# Edits to an antibody Fv against a MIP18 family-like domain-containing protein

The target was a MIP18 family-like domain-containing protein from Lactobacillaceae.

Target sequence: MLREAAKLSKTETAVMTALADVIDPELGIDMVNLGLIYNVTVVDGHCDIAMTLTTMGCPLGNMLDDAITEAALSVDGVTECDIHLVWEPAWNMGMMTRYAKVALGIHE

Starting Fv, numbered sequentially along each chain: VH: QVQLQQSGDDLVKPGASVKLSCKASGYSFLYSAIDWIKQRPGQGLEWIGRILPLQAFTYYNEIFKGKATLTVDISSSTAYIQLSSLSSEDSAVYFCARYIITKKALVYWGQGTSVTVSS VL: DIQMTQSPASLSASVGETVTITCRTSGDIGNKLAWYQQKQGKSPQLLVYNANKLADGVPSRFSGSGSVTQYTLKISSLQPEDFGNYYCQHGDLDSSTFGGGTKVEIK

This is the structural model for those sequences.
Amino acid sequence: MLREAAKLSKTETAVMTALADVIDPELGIDMVNLGLIYNVTVVDGHCDIAMTLTTMGCPLGNMLDDAITEAALSVDGVTECDIHLVWEPAWNMGMMTRYAKVALGIHE
Amino acid sequence: QVQLQQSGDDLVKPGASVKLSCKASGYSFLYSAIDWIKQRPGQGLEWIGRILPLQAFTYYNEIFKGKATLTVDISSSTAYIQLSSLSSEDSAVYFCARYIITKKALVYWGQGTSVTVSS
Amino acid sequence: DIQMTQSPASLSASVGETVTITCRTSGDIGNKLAWYQQKQGKSPQLLVYNANKLADGVPSRFSGSGSVTQYTLKISSLQPEDFGNYYCQHGDLDSSTFGGGTKVEIK
């Protein structure tokens, strides 16, 4: 389930906040504000991140995997991190926050 | 350019309350962490607490529970601290600062607000 | 709770000297330690995070080292702008503690 239906826990909120430090090197905007993080769950120290990319086959996967994992593991209470690349729903520009749209010059 | 602009200095009476503000600009306020720090004249830094705006989760230094209340207004990108039951011990400069979780450090600081409690 | 003991409380040094400030912790903090500089009447500024990572824009004459329970800030070749107060800080998501501070004065 990629849609957020309930409140995040304190640890999950901290992971989302830490993921806002992970910048897409081409766009200069973080993964969270770009709408690429679909879900974060933390259970017994295990963090599962469901996310997507704007284009299939992006070669940045290894670098982003390492940066996302490092950000998640920086949060107290997270001891493991798995990243799940998903393609449903397909990403679209409506998933970006207002901050990201303004930063990229996108008219709403 | 990240900026934290704090409200102006206050002179207040003992027993009153005061609410200080910290307006953020130049970054995504919602996905951030904001700390408040106290510094009495001629003394060191004392951590008050932290708020994560996304879910308004707060963390407090135990000695400030009951004294300080941290809140946010997402629409104005502003963090607040309310200090209650003021006494001379509360006379200090109060800083807000952006805590960066991945660095475990206070990277950007506001200019500070001086609160003076006098009879 | 982690207790922080910072030493010395003050020191005097001349421009060009190298000084060392130490922060001891009551338990292993896993390099979760930062150093700040505060000049009189100003806000603190981050110098070092994660024990040994230099913050952006900070001159390379500043360096952090240490591990476990003992951490050190070194200032090589002091400059006139380096005089002021220095604080170590340890924190996790739910807590933070500052050391007592070190005043660095011109001799």

All structures and effects described here were computed predictions, and none was confirmed by experiment.

## VH Y27D and F57L

The first mutant combined VH Y27D and F57L. VH Tyr27, in CDR-H1, had only grazed target Tyr99, while VH Phe57, in CDR-H2, had rested against target Ser9, Lys10 and Thr13. The pair was predicted to leave the Fv about as able to bind as before, and the starting design was kept.

VH Asp27 remained peripheral, and VH Leu57 retained target Lys10 and Thr13. Elsewhere, VH Thr102 gained a backbone hydrogen bond to target Asp21, while VH Leu52, VH Tyr59 and VL Leu93 lost contacts. Neither aromatic ring seemed essential, although opposing effects could have cancelled.

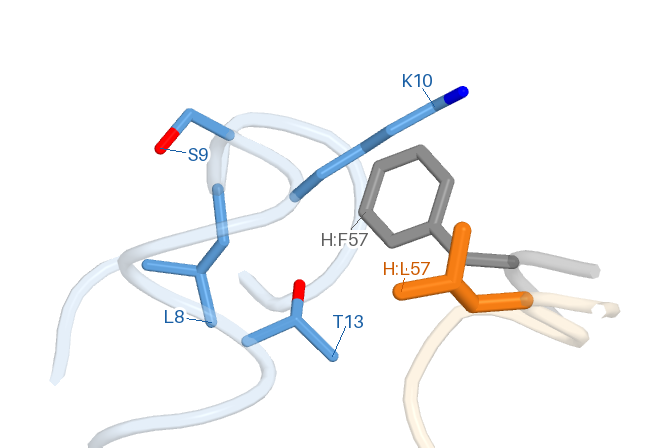
VH F57L beside target Leu8, Ser9, Lys10 and Thr13, with the old side chain in gray, the new one in orange and target residues in blue. These views use one predicted model apiece and draw its polar contacts as dashes; the text counts only contacts that most of the models share.

## VH P53A and Q55K

VH P53A and Q55K both altered CDR-H2. VH Pro53 had made no stable target contact, and VH Gln55 had touched target Leu8 and Thr13. Predicted engagement of the target intensified, and this mutant became the best design so far.

VH Lys55 formed hydrogen bonds to the backbone of target Ala5, Ala6 and Leu8 and lay against Ala5, Ala6 and Thr13. VH Tyr31 also gained contact with target Ala20. A lysine amine can donate to exposed carbonyls at the end of a helix, which may have helped here. However, VH Ala53, though still without a stable contact, could have relaxed the loop, so neither edit could be credited alone.

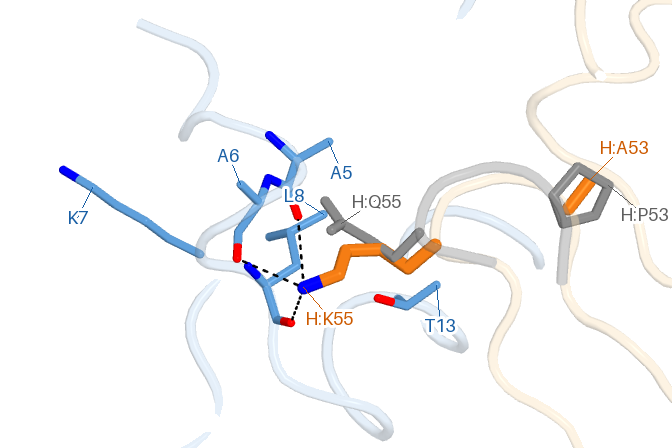
VH Q55K and P53A with target Ala5, Ala6, Lys7, Leu8 and Thr13.

## VH K104R

VH K104R replaced a CDR-H3 lysine that had hydrogen-bonded to the backbone of target Ser74. In the prediction, the edit appeared roughly neutral for binding, and it was not carried forward. VH Arg104 preserved the bond and added packing against the same serine, suggesting that either long, basic side chain could fill this role.

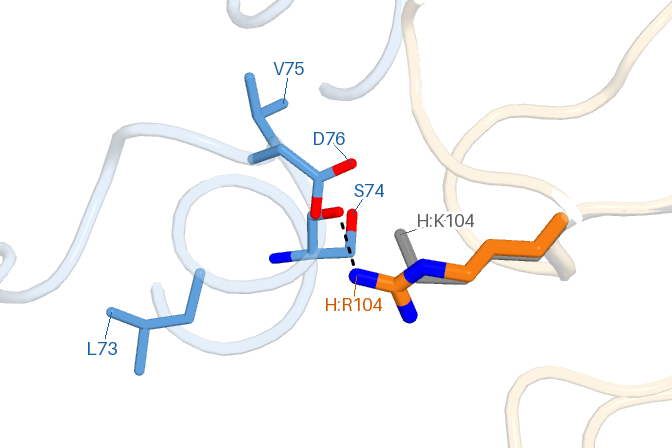
VH K104R with target Leu73, Ser74, Val75 and Asp76.

## VH S28W

VH S28W enlarged a CDR-H1 serine that had hydrogen-bonded to target Asn33 and touched target Tyr99. The model indicated severely impaired binding relative to the best design so far, and the edit was dropped.

VH Trp28 spread across target Asn33, Thr97 and Tyr99 without the hydrogen bond, and the backbone of VH Thr58 lost its bond to target Lys10. The bulky indole may have shifted how the Fv sat on the target, at a cost that its broader packing did not repay.

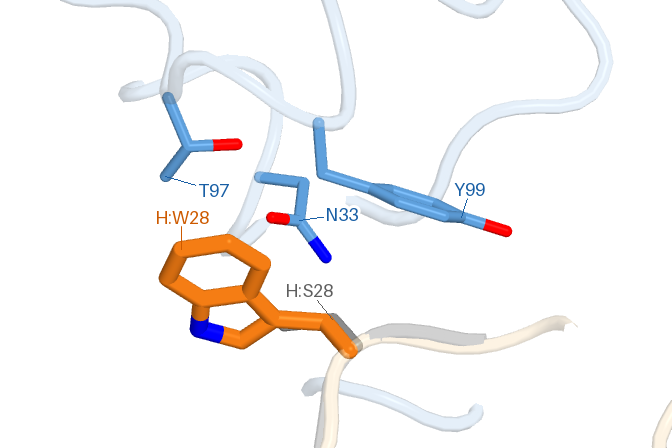
VH S28W with target Asn33, Thr97 and Tyr99.

## VH K55I

VH K55I removed the lysine that had bonded to the backbone of target Ala5, Ala6 and Leu8. After this edit, the Fv was expected to show a large loss in affinity, so the lysine stayed.

VH Ile55 touched only target Thr13, and VH Phe57 came away from target Ser9 and Thr13. A shorter, branched hydrocarbon with no hydrogen-bonding group was probably a poor match for this polar stretch of backbone.

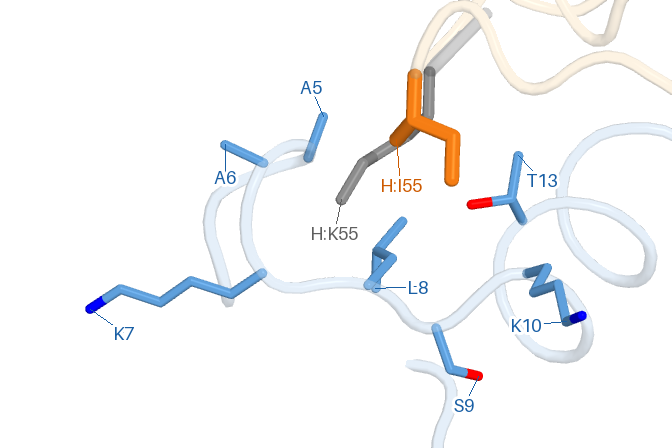
VH K55I with target Ala5 through Lys10 and Thr13.

## VH L52H

VH L52H changed a CDR-H2 leucine that had sat against Thr13 and Ala14 on a target helix. The mutant was predicted to be far less able to bind than the best design so far and was set aside.

VH His52 merely brushed target Thr17. VH Lys55 also lost contact with target Thr13, and VH Thr58 lost its backbone bond to target Lys10. The flat, polar imidazole apparently could not reproduce the close nonpolar fit of leucine on the helix.

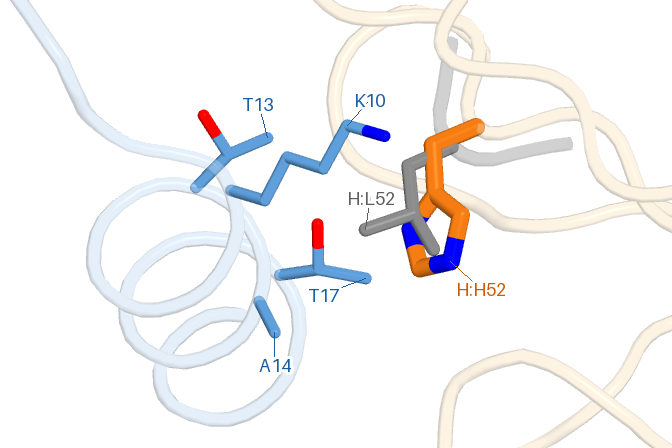
VH L52H with target Lys10, Thr13, Ala14 and Thr17.

## VH I101L

VH I101L exchanged a CDR-H3 isoleucine, which had packed against target Ala14, Thr17 and Ala18, for its isomer. Modelled engagement of the target waned, and isoleucine was retained. VH Leu101 touched the same residues, so the contacts did not explain the loss. Branching nearer the backbone may have fitted the helix surface better.

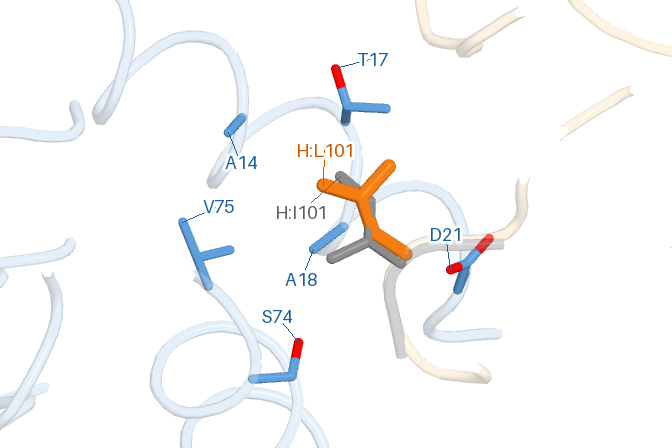
VH I101L with target Ala14, Thr17, Ala18, Asp21, Ser74 and Val75.

## VH K55E and VL K32H

This mutant paired VH K55E with VL K32H. VH Lys55 had bonded to the backbone of target Ala5, Ala6 and Leu8, and VL Lys32, in CDR-L1, had formed a salt bridge with target Asp76. Together the edits appeared about neutral for computed binding, and neither was adopted.

VH Glu55 lay against target Leu8 and Thr13 without the backbone bonds, and VL His32 made no lasting contact. These losses did not account for the outcome, but they suggested that neither positive charge was indispensable. Given the isoleucine result, a long, polar side chain may have mattered more than charge at VH position 55, although glutamate was not tested alone.

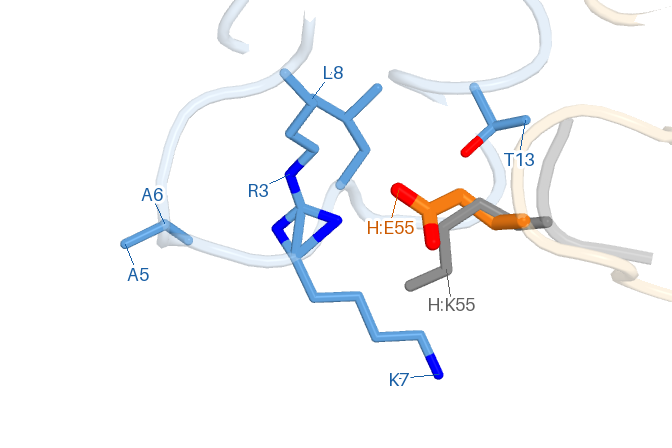
VH K55E with target Arg3, Ala5, Ala6, Lys7, Leu8 and Thr13.

## VH S28G

VH S28G removed the side chain of the serine that had bonded to target Asn33 and touched target Tyr99. The Fv was predicted to gain affinity, and the edit joined VH P53A and Q55K in the best design so far.

VH Gly28 made only glancing contact with those residues, while VH Tyr31 exchanged target Ala20 for Met16. Minimal bulk or greater backbone freedom may have let CDR-H1 settle more favorably, an interpretation consistent with the penalty for tryptophan.

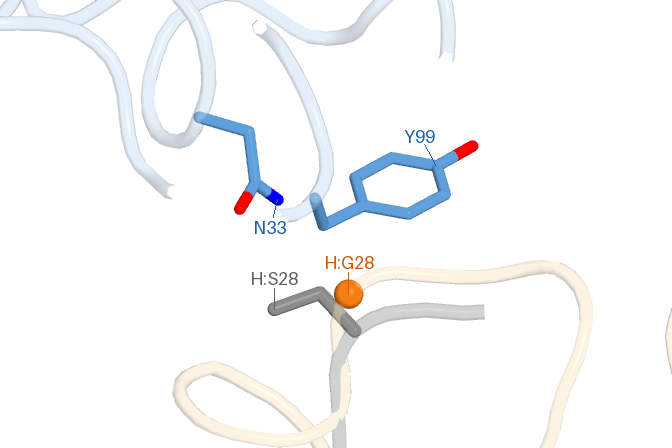
VH S28G with target Asn33 and Tyr99.

## VH G28D

VH G28D placed a carboxylate where glycine had scarcely reached target Asn33 and Tyr99. The computed consequence for complex formation was a large loss, and glycine was kept.

VH Asp28 packed against both residues, VH Tyr31 regained target Ala20, and VH Lys104 gained a salt bridge with target Asp76. The added contacts did not explain the decline. Restored bulk and the cost of partly burying an unpaired charge were plausible causes.

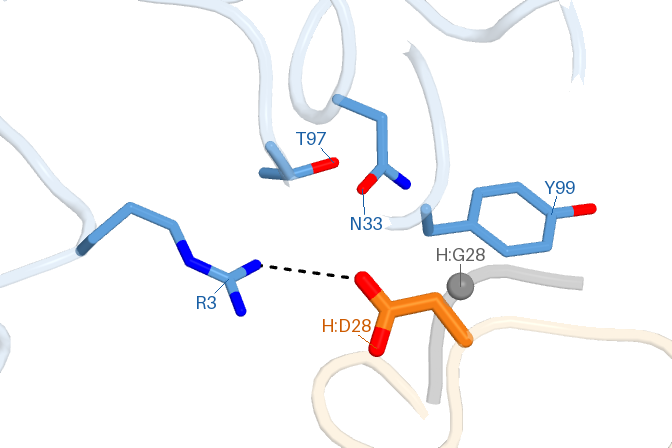
VH G28D with target Arg3, Asn33, Thr97 and Tyr99.

## VL D92S

VL D92S replaced a CDR-L3 aspartate that had lain against target Asp76, with the negative charges close together. The model indicated essentially unaltered binding, and the best design so far stood. VL Ser92 only skimmed target Asp76. Either the repulsion had been weak, or its relief was offset by reduced packing.

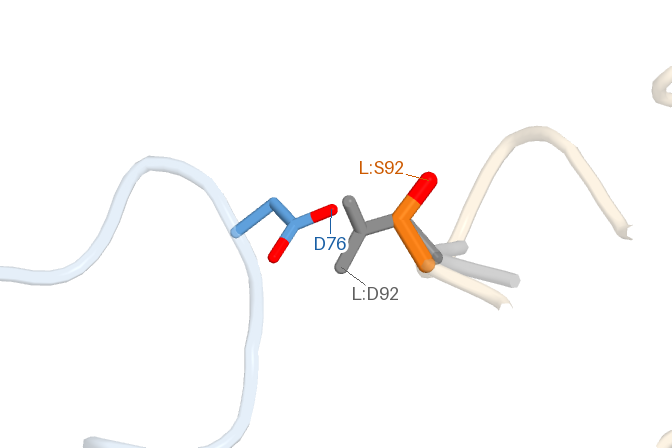
VL D92S with target Asp76.

## VH F57D

VH F57D put a small acidic residue in place of the ring that had covered target Ser9, Lys10 and Thr13. The edit was predicted to leave the Fv better able to bind, and it was carried into the best design so far.

VH Asp57 touched only target Lys10. VH Lys55 gained packing against target Leu8 but lost its bonds to the backbone of target Ala5 and Ala6. A negative charge near target Lys10 may have been favorable, although no salt bridge was modelled. This reading also fitted the earlier neutral mutant containing the uncharged VH Leu57.

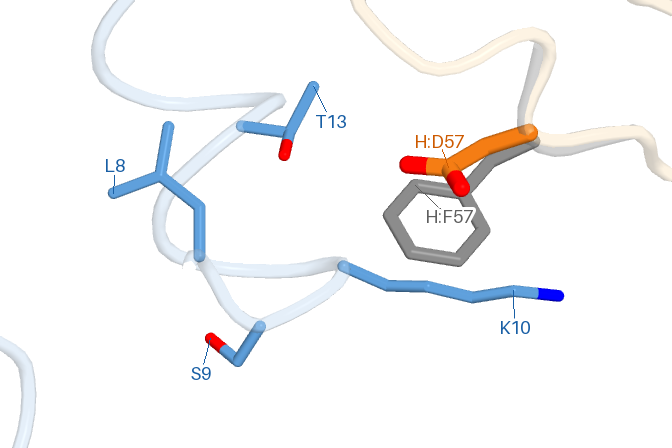
VH F57D with target Leu8, Ser9, Lys10 and Thr13.

## VH K104R with VH Gly28 and Asp57 present

VH K104R was tested again, now in a design where the lysine had both bonded to the backbone of target Ser74 and formed a salt bridge with target Asp76. Predicted engagement persisted largely unchanged, and lysine remained. VH Arg104 kept the backbone bond and packed against the serine but lacked the salt bridge, possibly an even trade.

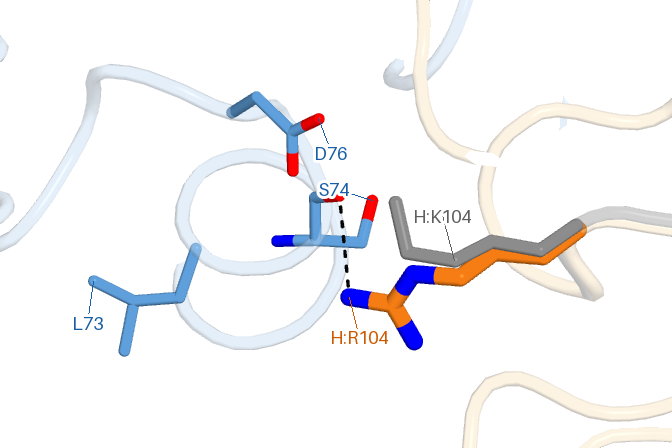
VH K104R with target Leu73, Ser74 and Asp76.

## VH G28N

VH G28N introduced a neutral amide where glycine had lightly touched target Asn33 and Tyr99. In the prediction, the edit appeared to compromise binding, and it was not retained.

VH Asn28 hydrogen-bonded to target Asn33 and packed against both residues, while VH Tyr31 moved from target Met16 back to Ala20. The loss was smaller than with aspartate, suggesting that a side chain was itself costly here and that negative charge added to the cost.

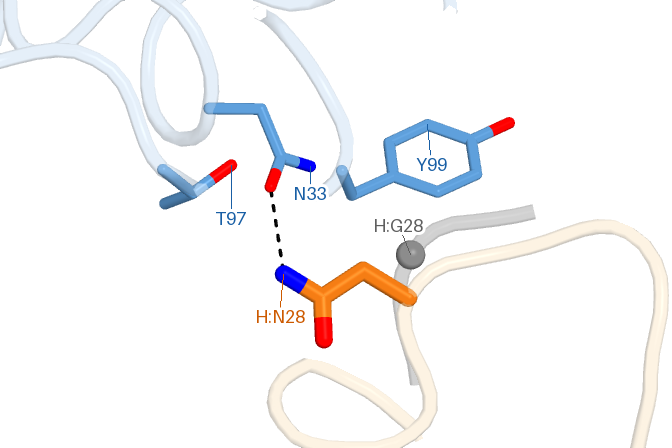
VH G28N with target Asn33, Thr97 and Tyr99.

## VH A33K

VH A33K lengthened a CDR-H1 alanine that had made marginal contact with target Thr17. Modelled binding was greatly impaired relative to the best design so far, and the edit was discarded. The mutant could not be placed reliably on the target, so no new contacts could be assigned. There may have been no room for a long, charged side chain beside the helix.

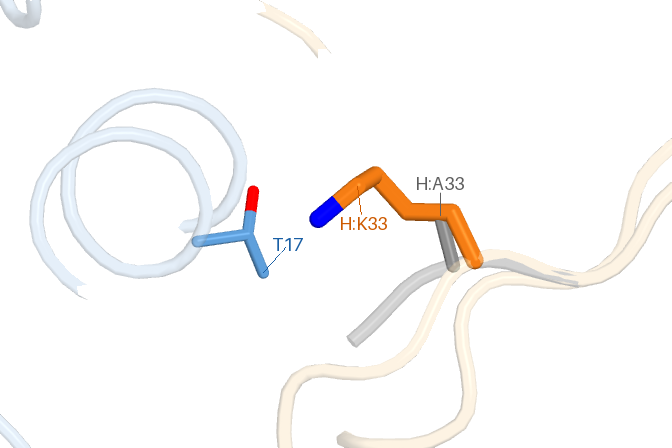
VH A33K with target Thr17.

## VL D92L

VL D92L substituted a hydrophobic residue for the aspartate that had rested against the like-charged target Asp76. Expected affinity was about level with that of the best design so far, and the edit was not kept. VL Leu92 preserved the packing without the charge. Together with the serine mutant, this suggested that the repulsion had cost little.

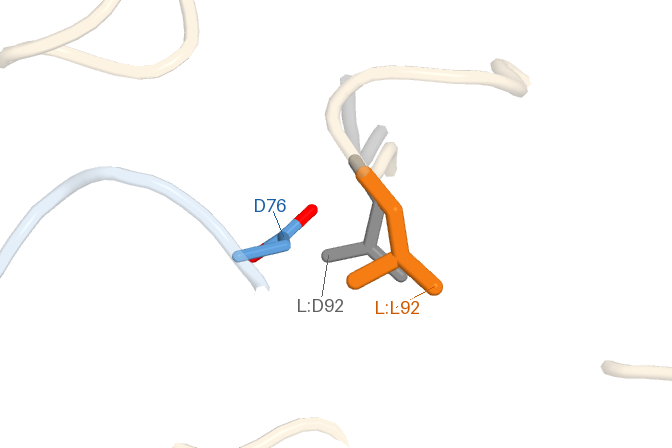
VL D92L with target Asp76.

## The design with VH S28G, P53A, Q55K and F57D

The best design overall carried VH S28G, P53A, Q55K and F57D, with VL unchanged. It was predicted to bind far better than the starting Fv, and its interface was modelled with confidence.

Final sequence: VH: QVQLQQSGDDLVKPGASVKLSCKASGYGFLYSAIDWIKQRPGQGLEWIGRILALKADTYYNEIFKGKATLTVDISSSTAYIQLSSLSSEDSAVYFCARYIITKKALVYWGQGTSVTVSS VL: DIQMTQSPASLSASVGETVTITCRTSGDIGNKLAWYQQKQGKSPQLLVYNANKLADGVPSRFSGSGSVTQYTLKISSLQPEDFGNYYCQHGDLDSSTFGGGTKVEIK

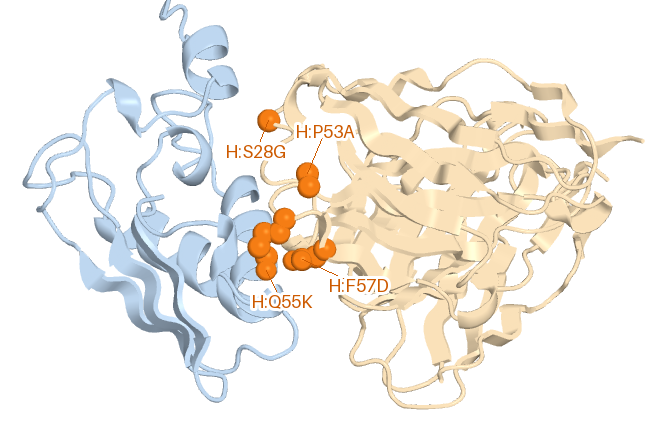
The whole final complex, with the target in pale blue, the Fv in pale orange and side chains that differ from the start as orange spheres.

## What the predictions favored

The predictions favored closely fitting aliphatic side chains against the target helix from Thr13 to Ala18, specifically VH Leu52 and Ile101, with the small VH Ala33 alongside. Around this core, they favored glycine at VH 28, aspartate at VH 57 beside target Lys10, and a long, polar residue at VH 55, where lysine was carried forward together with VH Ala53.

Other contacts were not tested by edits. These included VH Tyr31 against target Met16 and Val32, VH Leu54 against target Ala5 and Thr13, VH Thr102 bonded to target Asp21, and VL Leu93 against target Ala14. The charged Fv residues near target Asp76 tolerated the replacements tried but yielded no gain.

The changes to avoid, according to the predictions, were bulk or negative charge at VH 28, lysine at VH 33, histidine at VH 52, isoleucine at VH 55 and even the conservative leucine at VH 101. Additional contacts were an unreliable guide, since both single edits that improved predicted binding made a residue smaller and reduced its direct contact with the target.